Designing a minibinder for an Actinomyces nucleotide binding domain protein

The target is a CobQ/CobB/MinD/ParA nucleotide binding domain-containing protein from Actinomyces, possibly a single domain of it. Its site combines a nonpolar, proline-containing loop, a glycine-rich turn, and an arginine-rich loop and helix.

Target sequence: MLLSLASAKGAPGTTTSAHVLAAVWPVPILLVDADPAGSDLIYRLRADNGLPLDAERGLLSLAAAMRNNPDAPVEEHTTLVDGGLDVLLGMPRPEQAAAVASSWGAIAGRLRTTRDVVCDVGRLVPGSPSLPVALSSDALLLVVRAGVDSYAHLRDRLRWVAEETARRAERPDLGVLLVAPWRHRHEAGDLQRLLRSSGVDVPVVGALAFDRDAADSLAGRRPHSLRRSLLVRSARSVVSSVRRPADAAFWGVSR

Starting binder, 64 residues: MSDDDDDDDDEEIERRLEEKKRELEREVEEDGDEDAEEELEFFREIMANLNYNQMRYYLYLFDR

Computed backbone of the complex, before any changes:
């Protein structure tokens, strides 16, 4: 399964959301940082040997290898980050995304390999270099924080994506992921009603608990156990909802 | 990681996973903890399907 996470506007916690979903993923997973605006994971994480991550090993080296071999193994470009998670690192700077602009479609094809993939594709805008990855995914989740203005931008972005995919033979199942303090998780139902009343038939798949301390701990910046954290528990629920095969009607309605 | 280190790490990870499983089972049995029941079900899926590195990463999240 290739799952992409994106944002419509602002900084709703898309990178943290992708990271925690990968961290609790119940089958073999690859976390991919494909944000063309610049990778946050390069600066948040450390290699398993304790050294800083090497941005030369990731999407950049994969794109370079694919110029000579379209079937270049993705595994040769992944990094094992501290604690044991496999990551395909993104580009630290936006100008590097232009250096691989012609390769993004091919990269999207390579991500559909033997492992499940959770991919952060950054802000979903027309002309984004990562758009081919988002649109070739099995599922695409738009991440949103609570707020009427955020919901309006989300609604408009979902309409645009539905139009962009309407004539595709293969297109992602669309969903929404709310990021909010857990006491506000009920807003997922309100958001679902707002989308339906606006003619946007895209499911809100769940909510992730916004928790800065837990997010910092996930990134290794704080010595704090994540056991039973609301972030991790809510992430398990989202993963279960996204992977549930019996809910084909849950996903397929948006095609 | 060297081959010698890999074998020792695997045994330690398996021991820690079994220890965490037993802890969850006690919380379910002794307290009737619904949160522990949910976590135990998810933990069993993880242990059945994950590779060594990803299981190690899951323990990393618990022990930090």
């Amino acid at each position: 399964m290739l799952l992409s996470l994106a944002s419509a506007k602002g900084a709703p916690g898309t990178t943290t959301s992708a990271h925690v979903l990968a961290a609790v993923w119940p089958v073999p997973i690859l976390l991919v940082d494909a944000d063309p605006a610049g990778s946050d994971l390069i600066y948040r994480l450390r290699a398993d040997n304790g050294l800083p991550l090497d941005a030369e090993r990731g999407l950049l080296s994969l794109a370079a290898a694919m110029r000579n071999n379209p079937d270049a193994p993705v595994e040769e470009h992944t990094t094992l980050v501290d604690g044991g998670l496999d990551v395909l690192l993104g580009m630290p700077r936006p100008e590097q995304a232009a250096a691989v602009a012609s390769s993004w479609g091919a990269i999207a094809g390579r991500l559909r390999t033997t492992r499940d993939v959770v991919c952060d594709v950054g802000r979903l805008v027309p002309g984004s270099p990562s758009l081919p990855v988002a649109l070739s995914s099995d599922a695409l989740l738009l991440v949103v924080r609570a707020g009427v203005d955020s919901y309006a931008h989300l609604r408009d972005r979902l309409r645009w994506v539905a139009e962009e995919t309407a004539r595709r033979a293969e297109r992602p199942d669309l969903g929404v992921l709310l990021v909010a303090p857990w006491r506000h998780r009920h807003e997922a139902g309100d958001l679902q009603r707002l989308l339906r009343s606006s003619g946007v038939d895209v499911p809100v798949v769940g909510a992730l608990a916004f928790d800065r301390d837990a997010a910092d701990s996930l990134a290794g910046r704080r010595p704090h156990s994540l056991r039973r954290s609301l972030l991790v528990r809510s992430a398990r629920s989202v993963v279960s909802s996204v992977r549930r095969p019996a809910d084909a009607a849950f996903w397929g309605v948006s095609r | 990681m060297s081959d010698d280190d890999d074998d020792d790490d695997d045994e330690e990870i398996e021991r820690r996973l079994e220890e965490k499983k037993r802890e969850l089972e006690r919380e379910v049995e002794e307290d009737g903890d619904e949160d522990a029941e949910e976590e135990l079900e998810f933990f069993r899926e993880i242990m059945a399907n994950l590779n060594y590195n990803q299981m190690r990463y899951y323990l990393y999240l618990f022990d930090r």

The binder initially sets acidic side chains against target Arg227, Arg228 and Arg233, while its second and third helices cover the target's Pro26 loop and Gly83 turn. All structures and binding outcomes here are computed, not measured. Each candidate is compared with the parent sequence, the best design so far.

1. Binder Phe62, in the third helix, rests against target Arg227. Is binding up, down or flat after F62E? Down, by prediction, so the parent sequence stays. The candidate cannot be placed reliably on the target. Glutamate might seem a natural partner for arginine, but this position probably needs nonpolar contact with the arginine's hydrocarbon stem.

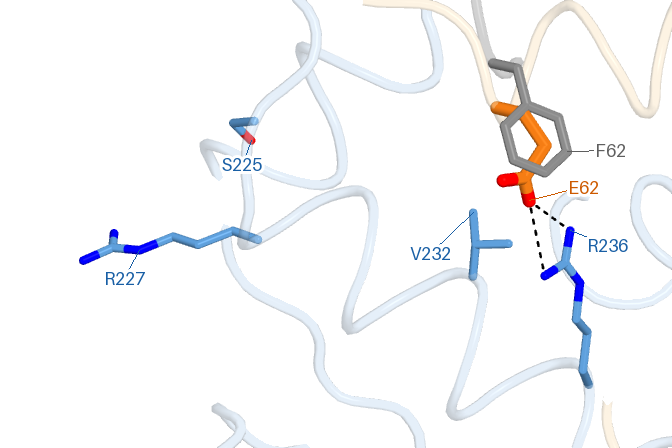
F62E, with the old side chain in gray, the new one in orange, and target Ser225, Arg227, Val232 and Arg236 in blue. Throughout, dashed lines are the polar contacts of just the one model drawn; the text goes by what most predictions agree on, which may be fewer bonds.

2. Binder Glu41, in the second helix, has no consistent partner on the target. Is E41R worth making? Probably, yes: a large gain in binding is predicted, and this becomes the parent sequence. Arg41 hydrogen-bonds to target Ser240, despite the like charge of target Arg244 nearby. Binder Glu38 and Glu39 now lean on target Arg236, and binder Phe42 on target Val239, while some salt bridges to target Arg228 and Arg233 disappear. Arginine's reach may help seat this helix against the target's.

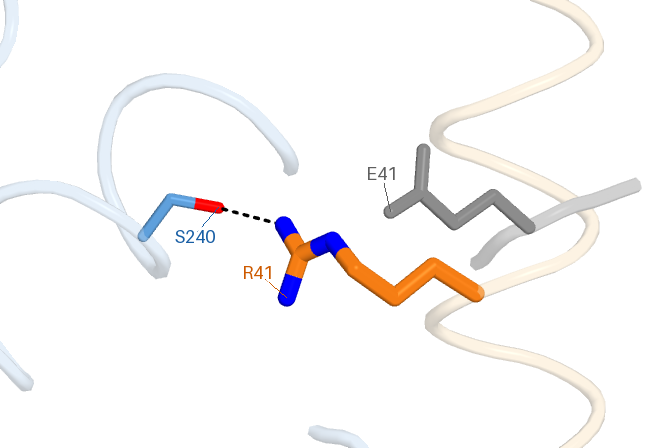
E41R beside target Ser240.

3. Binder Asn49 ends the second helix, against target Val27 and Pro28. Does the N49V candidate gain or lose affinity? It is predicted to lose a great deal and is dropped. No dependable binding arrangement emerges. Although the target patch is nonpolar, valine branches close to the backbone and may fit poorly at this helix end.

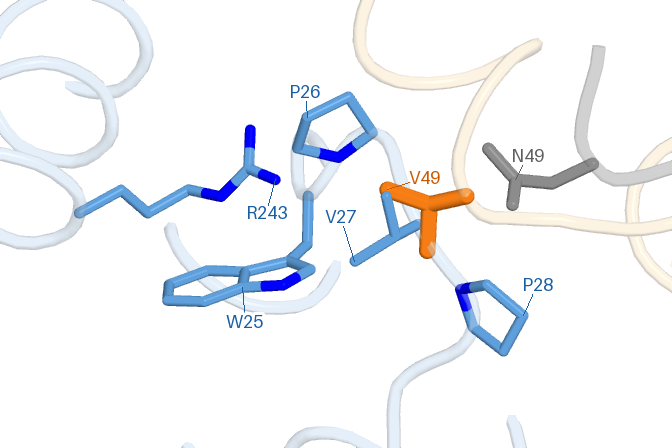
N49V overlaid on the parent's pose, near target Pro26, Val27 and Pro28.

4. Binder Gln54, in the third helix, hydrogen-bonds to the backbone of target Trp25 and Val27. Does Q54H send binding up, down or nowhere? Up, in the model, and the substitution is carried forward. His54 keeps the bond to Trp25 and lies against target Pro26, Val27 and Pro28. Binder Asn51 also reaches Pro28, though binder Tyr57 loses its bond to target His19. The ring probably helps by combining hydrogen bonding with a flat packing surface.

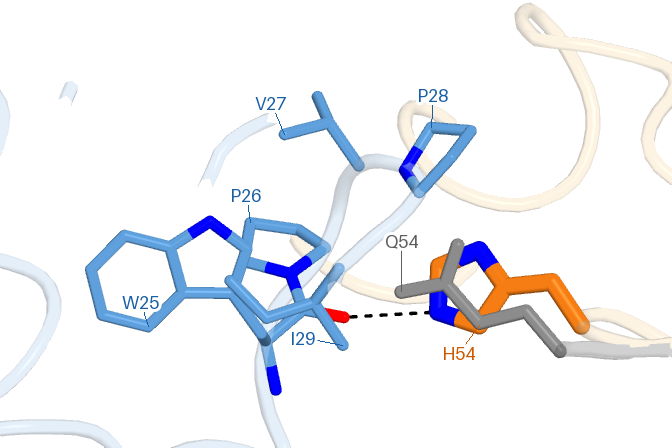
Q54H beside target residues Trp25 through Ile29.

5. In the second helix, binder Asp35 forms a salt bridge with target Arg233, and binder Ile46 sits on target Pro26. The binder's terminal Arg64 hydrogen-bonds to target Ser217. Is D35Q+I46L+R64Y worthwhile? Probably not; binding is predicted to fall sharply, and the parent sequence stands. The modelled complex is too uncertain to read. Lost charge pairing, altered shape or lost hydrogen bonds could each be responsible.

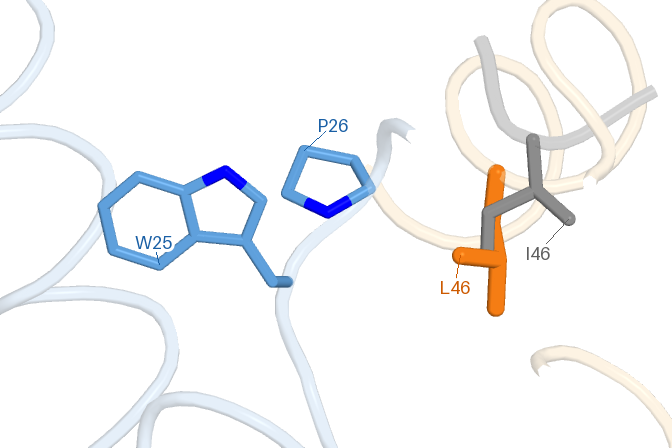
I46L beside target Trp25 and Pro26.

6. Binder Glu39 pairs with target Arg227 and Arg236. In the third helix, binder Asn53 touches target Leu80, and binder Tyr57 covers target Ala23, Gly83, Gly84 and Leu85. Does E39D+N53L+Y57R gain or lose affinity? It loses heavily in the prediction, finds no clear placement and is discarded. Shortening the acid or replacing the broad aromatic ring with a charge could be costly, but no substitution is tested alone.

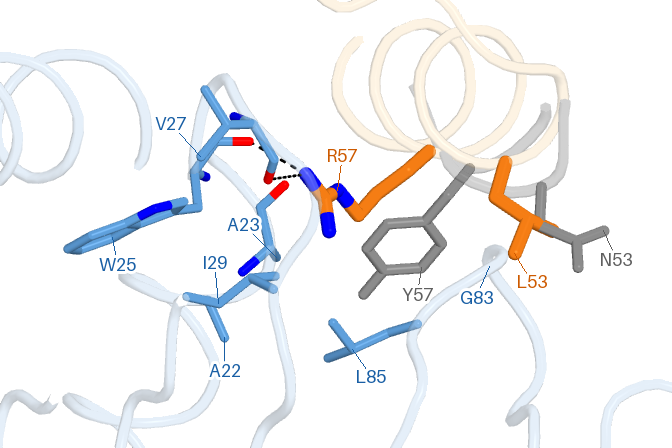
Y57R and N53L, with target residues including Ala23, Ile29, Gly83 and Leu85.

7. Binder Tyr58, in the third helix, initially hydrogen-bonds to target Arg236 but has no persistent contact in the parent sequence. Up, down or flat after Y58I? Predicted binding goes far down, with no trustworthy pose, so tyrosine stays. The contacts do not explain this; the ring may support the binder's own fold.

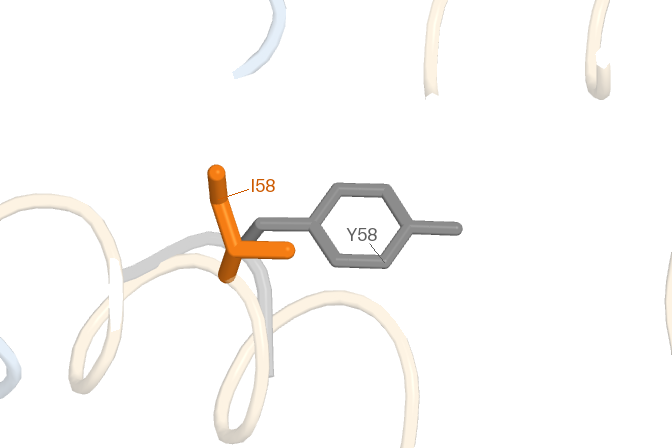
Y58I overlaid on the parent's pose, with no target residue close enough to draw.

8. Binder Glu38 leans on target Arg236, binder Leu61 on target Ala23 and Leu226, and binder Phe62 on target Leu226, Arg227 and Val232. Is E38L+L61I+F62I worth trying? Probably, yes: stronger binding is predicted, and all three enter the parent sequence. Leu38 touches target Ser237 as well as Arg236, Ile61 keeps the same partners, and Ile62 retains only Arg227. Binder Phe42 adds contact with target Ser240, and binder His54 bonds to the backbone of target Val27. Closer nonpolar packing between the helices may contribute, though the credit cannot be divided.

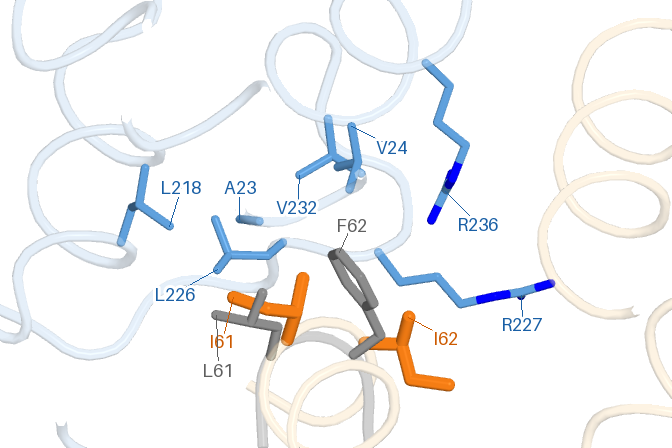
F62I and L61I, with target residues including Ala23, Leu226, Arg227 and Val232.

9. Binder Ile62 now rests on target Arg227. Does I62M gain or lose affinity? Neither; predicted affinity is about the same, and isoleucine is kept. Met62 touches target Val232 as well as Arg227, but contacts elsewhere lapse, including binder Tyr60's bond to target Asp82 and binder Ile61's packing against target Ala23. These changes may cancel out.

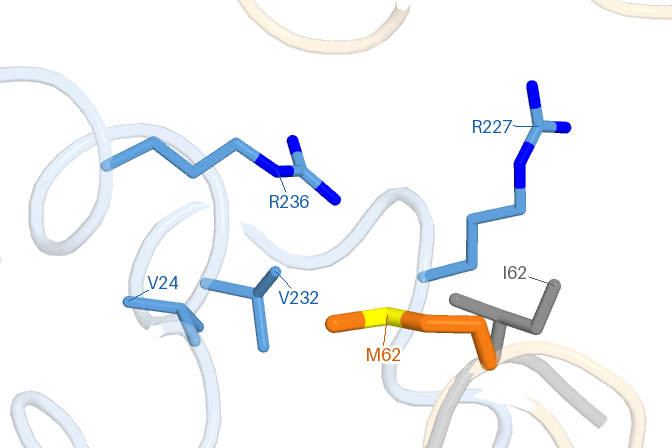
I62M among target Val24, Arg227, Val232 and Arg236.

10. Binder Asn51, in the loop between the second and third helices, touches target Pro28. Is binding up, down or flat with N51M? Far down, by prediction, and the candidate is set aside without a credible pose. Asparagine often stabilizes turns and helix starts, a role methionine may fail to fill.

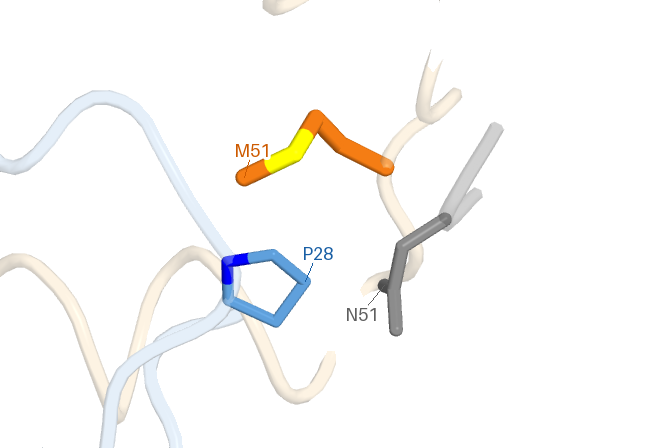
N51M overlaid on the parent's pose, near target Pro28.

11. In the first helix, binder Asp8 has no regular target contact, and binder Lys20 sits near the like charge of target Arg227. Binder Asn49 touches target Val27 and Pro28. Is D8A+K20H+N49H worth it? Not for binding; little change is expected, and the parent sequence stays. Ala8 remains unengaged, His20 rests on Arg227, and His49 keeps both loop contacts. Binder Glu39 loses its salt bridge to Arg227, and binder Arg56 its bond to target Gly83, perhaps offsetting any relief from repulsion.

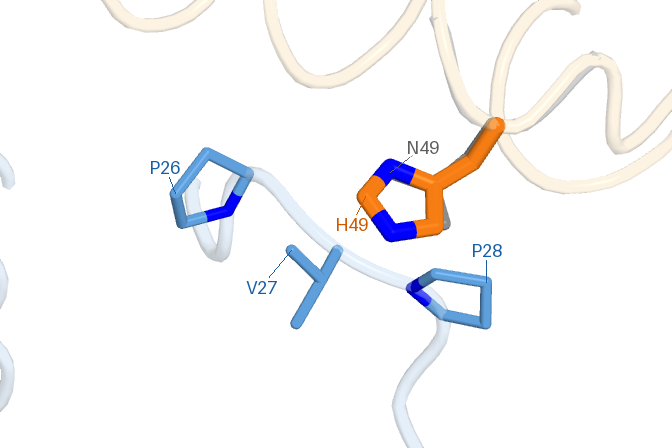
N49H beside target Pro26, Val27 and Pro28.

12. Binder Ile62 still lies against target Arg227. Does I62L gain or lose affinity? A large loss is predicted, so it is not adopted. Leu62 only grazes Arg227. Since phenylalanine, isoleucine and methionine all maintain that contact, side-chain shape probably matters as well as nonpolar character.

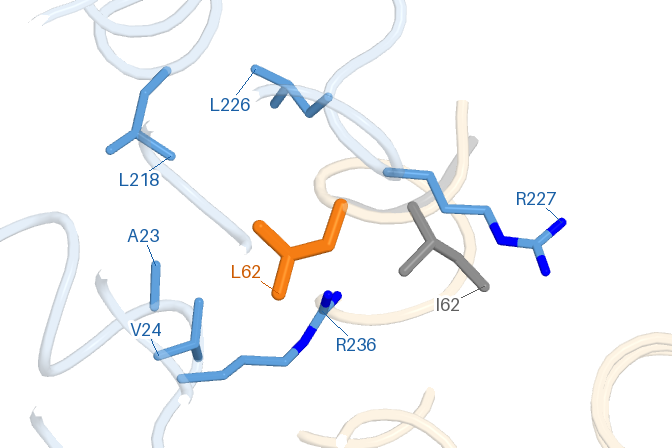
I62L, with target residues including Val24, Leu226 and Arg227.

13. Binder Phe42 nestles among target Pro26, Arg236, Val239 and Ser240. Binder Lys20 is near target Arg227, and binder Asn51 touches target Pro28. Is K20H+F42N+N51E worth making? Probably not; predicted binding drops steeply, no reliable complex forms in the model, and the parent sequence remains. Removing the aromatic ring is a plausible cause, but position 51 is also sensitive in candidate 10. K20H, tolerated in candidate 11, seems less suspect.

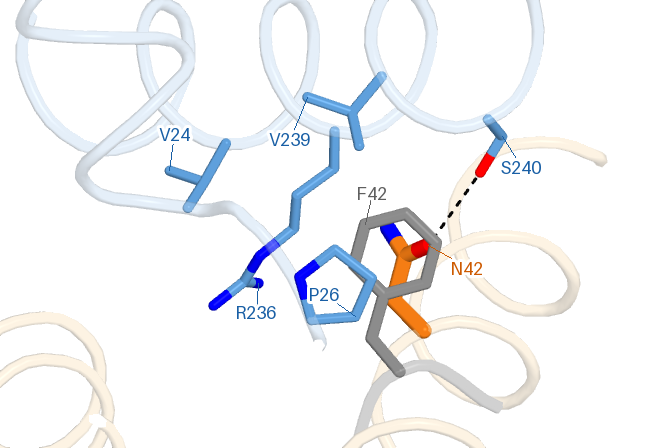
F42N among target Val24, Pro26, Arg236, Val239 and Ser240.

14. Binder Glu45, in the second helix, touches target Pro26 and forms a salt bridge with target Arg243. Up, down or flat after E45I? Computed binding is far down and the placement uncertain, so glutamate stays. Isoleucine could offer packing but no charge pairing, which suggests that the salt bridge matters.

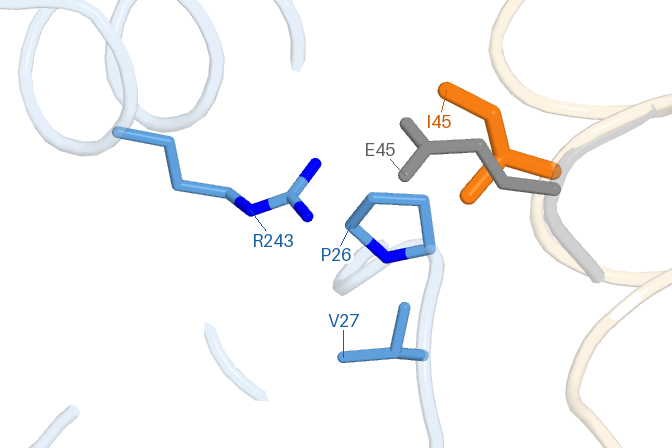
E45I overlaid on the parent's pose, near target Pro26, Val27 and Arg243.

15. Binder Tyr60, in the third helix, lies over target Asp82 and Gly83 and hydrogen-bonds to that aspartate. Does Y60R gain or lose affinity? It is predicted to lose substantially and is dropped, with no convincing pose. Arginine could in principle pair with aspartate, but the turn may prefer an aromatic face.

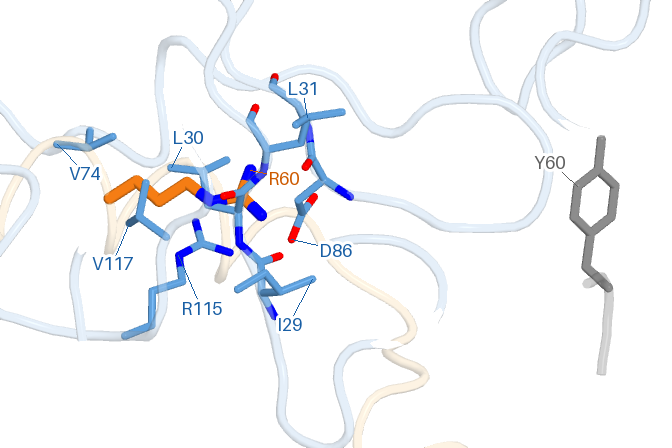
Y60R overlaid on the parent's pose, with target residues including Ile29, Leu31, Asp86 and Arg115.

The best design is candidate 8, which carries E38L+E41R+Q54H+L61I+F62I. It is predicted to bind far better than the starting design, with a confidently modelled interface.

Final sequence: MSDDDDDDDDEEIERRLEEKKRELEREVEEDGDEDAELELRFFREIMANLNYNHMRYYLYIIDR

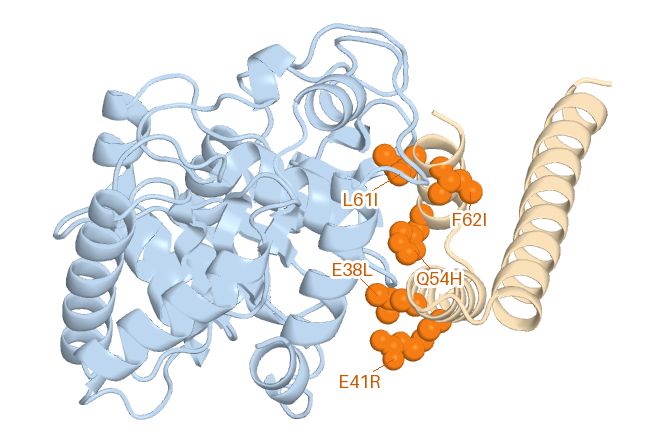
The final complex, with the target in pale blue, the binder in pale orange, and side chains that differ from the start as orange spheres.

Along the target's arginine-rich stretch, the predictions favor binder Arg41 reaching target Ser240, with nonpolar binder Leu38 and Phe42 beside it. The favored design also keeps acids at binder positions 23, 27, 35, 39 and 45 to pair with target arginines. At the target's proline loop, the predictions favor a ring that can hydrogen-bond, binder His54, supported by Ile46, Asn51 and Asn49, where histidine also appears tolerable. In the binder's third helix, they favor tyrosines at 57 and 60 over the target's glycine turn, isoleucine at 61, and isoleucine or methionine at 62.

The predictions argue against valine at binder position 49, methionine at 51, isoleucine at 45 or 58, and leucine at 62, so added nonpolar character is no general recipe. They also discourage glutamate at 62 and arginine at 60, where an opposite charge on the target appears insufficient reason to give up a packing side chain.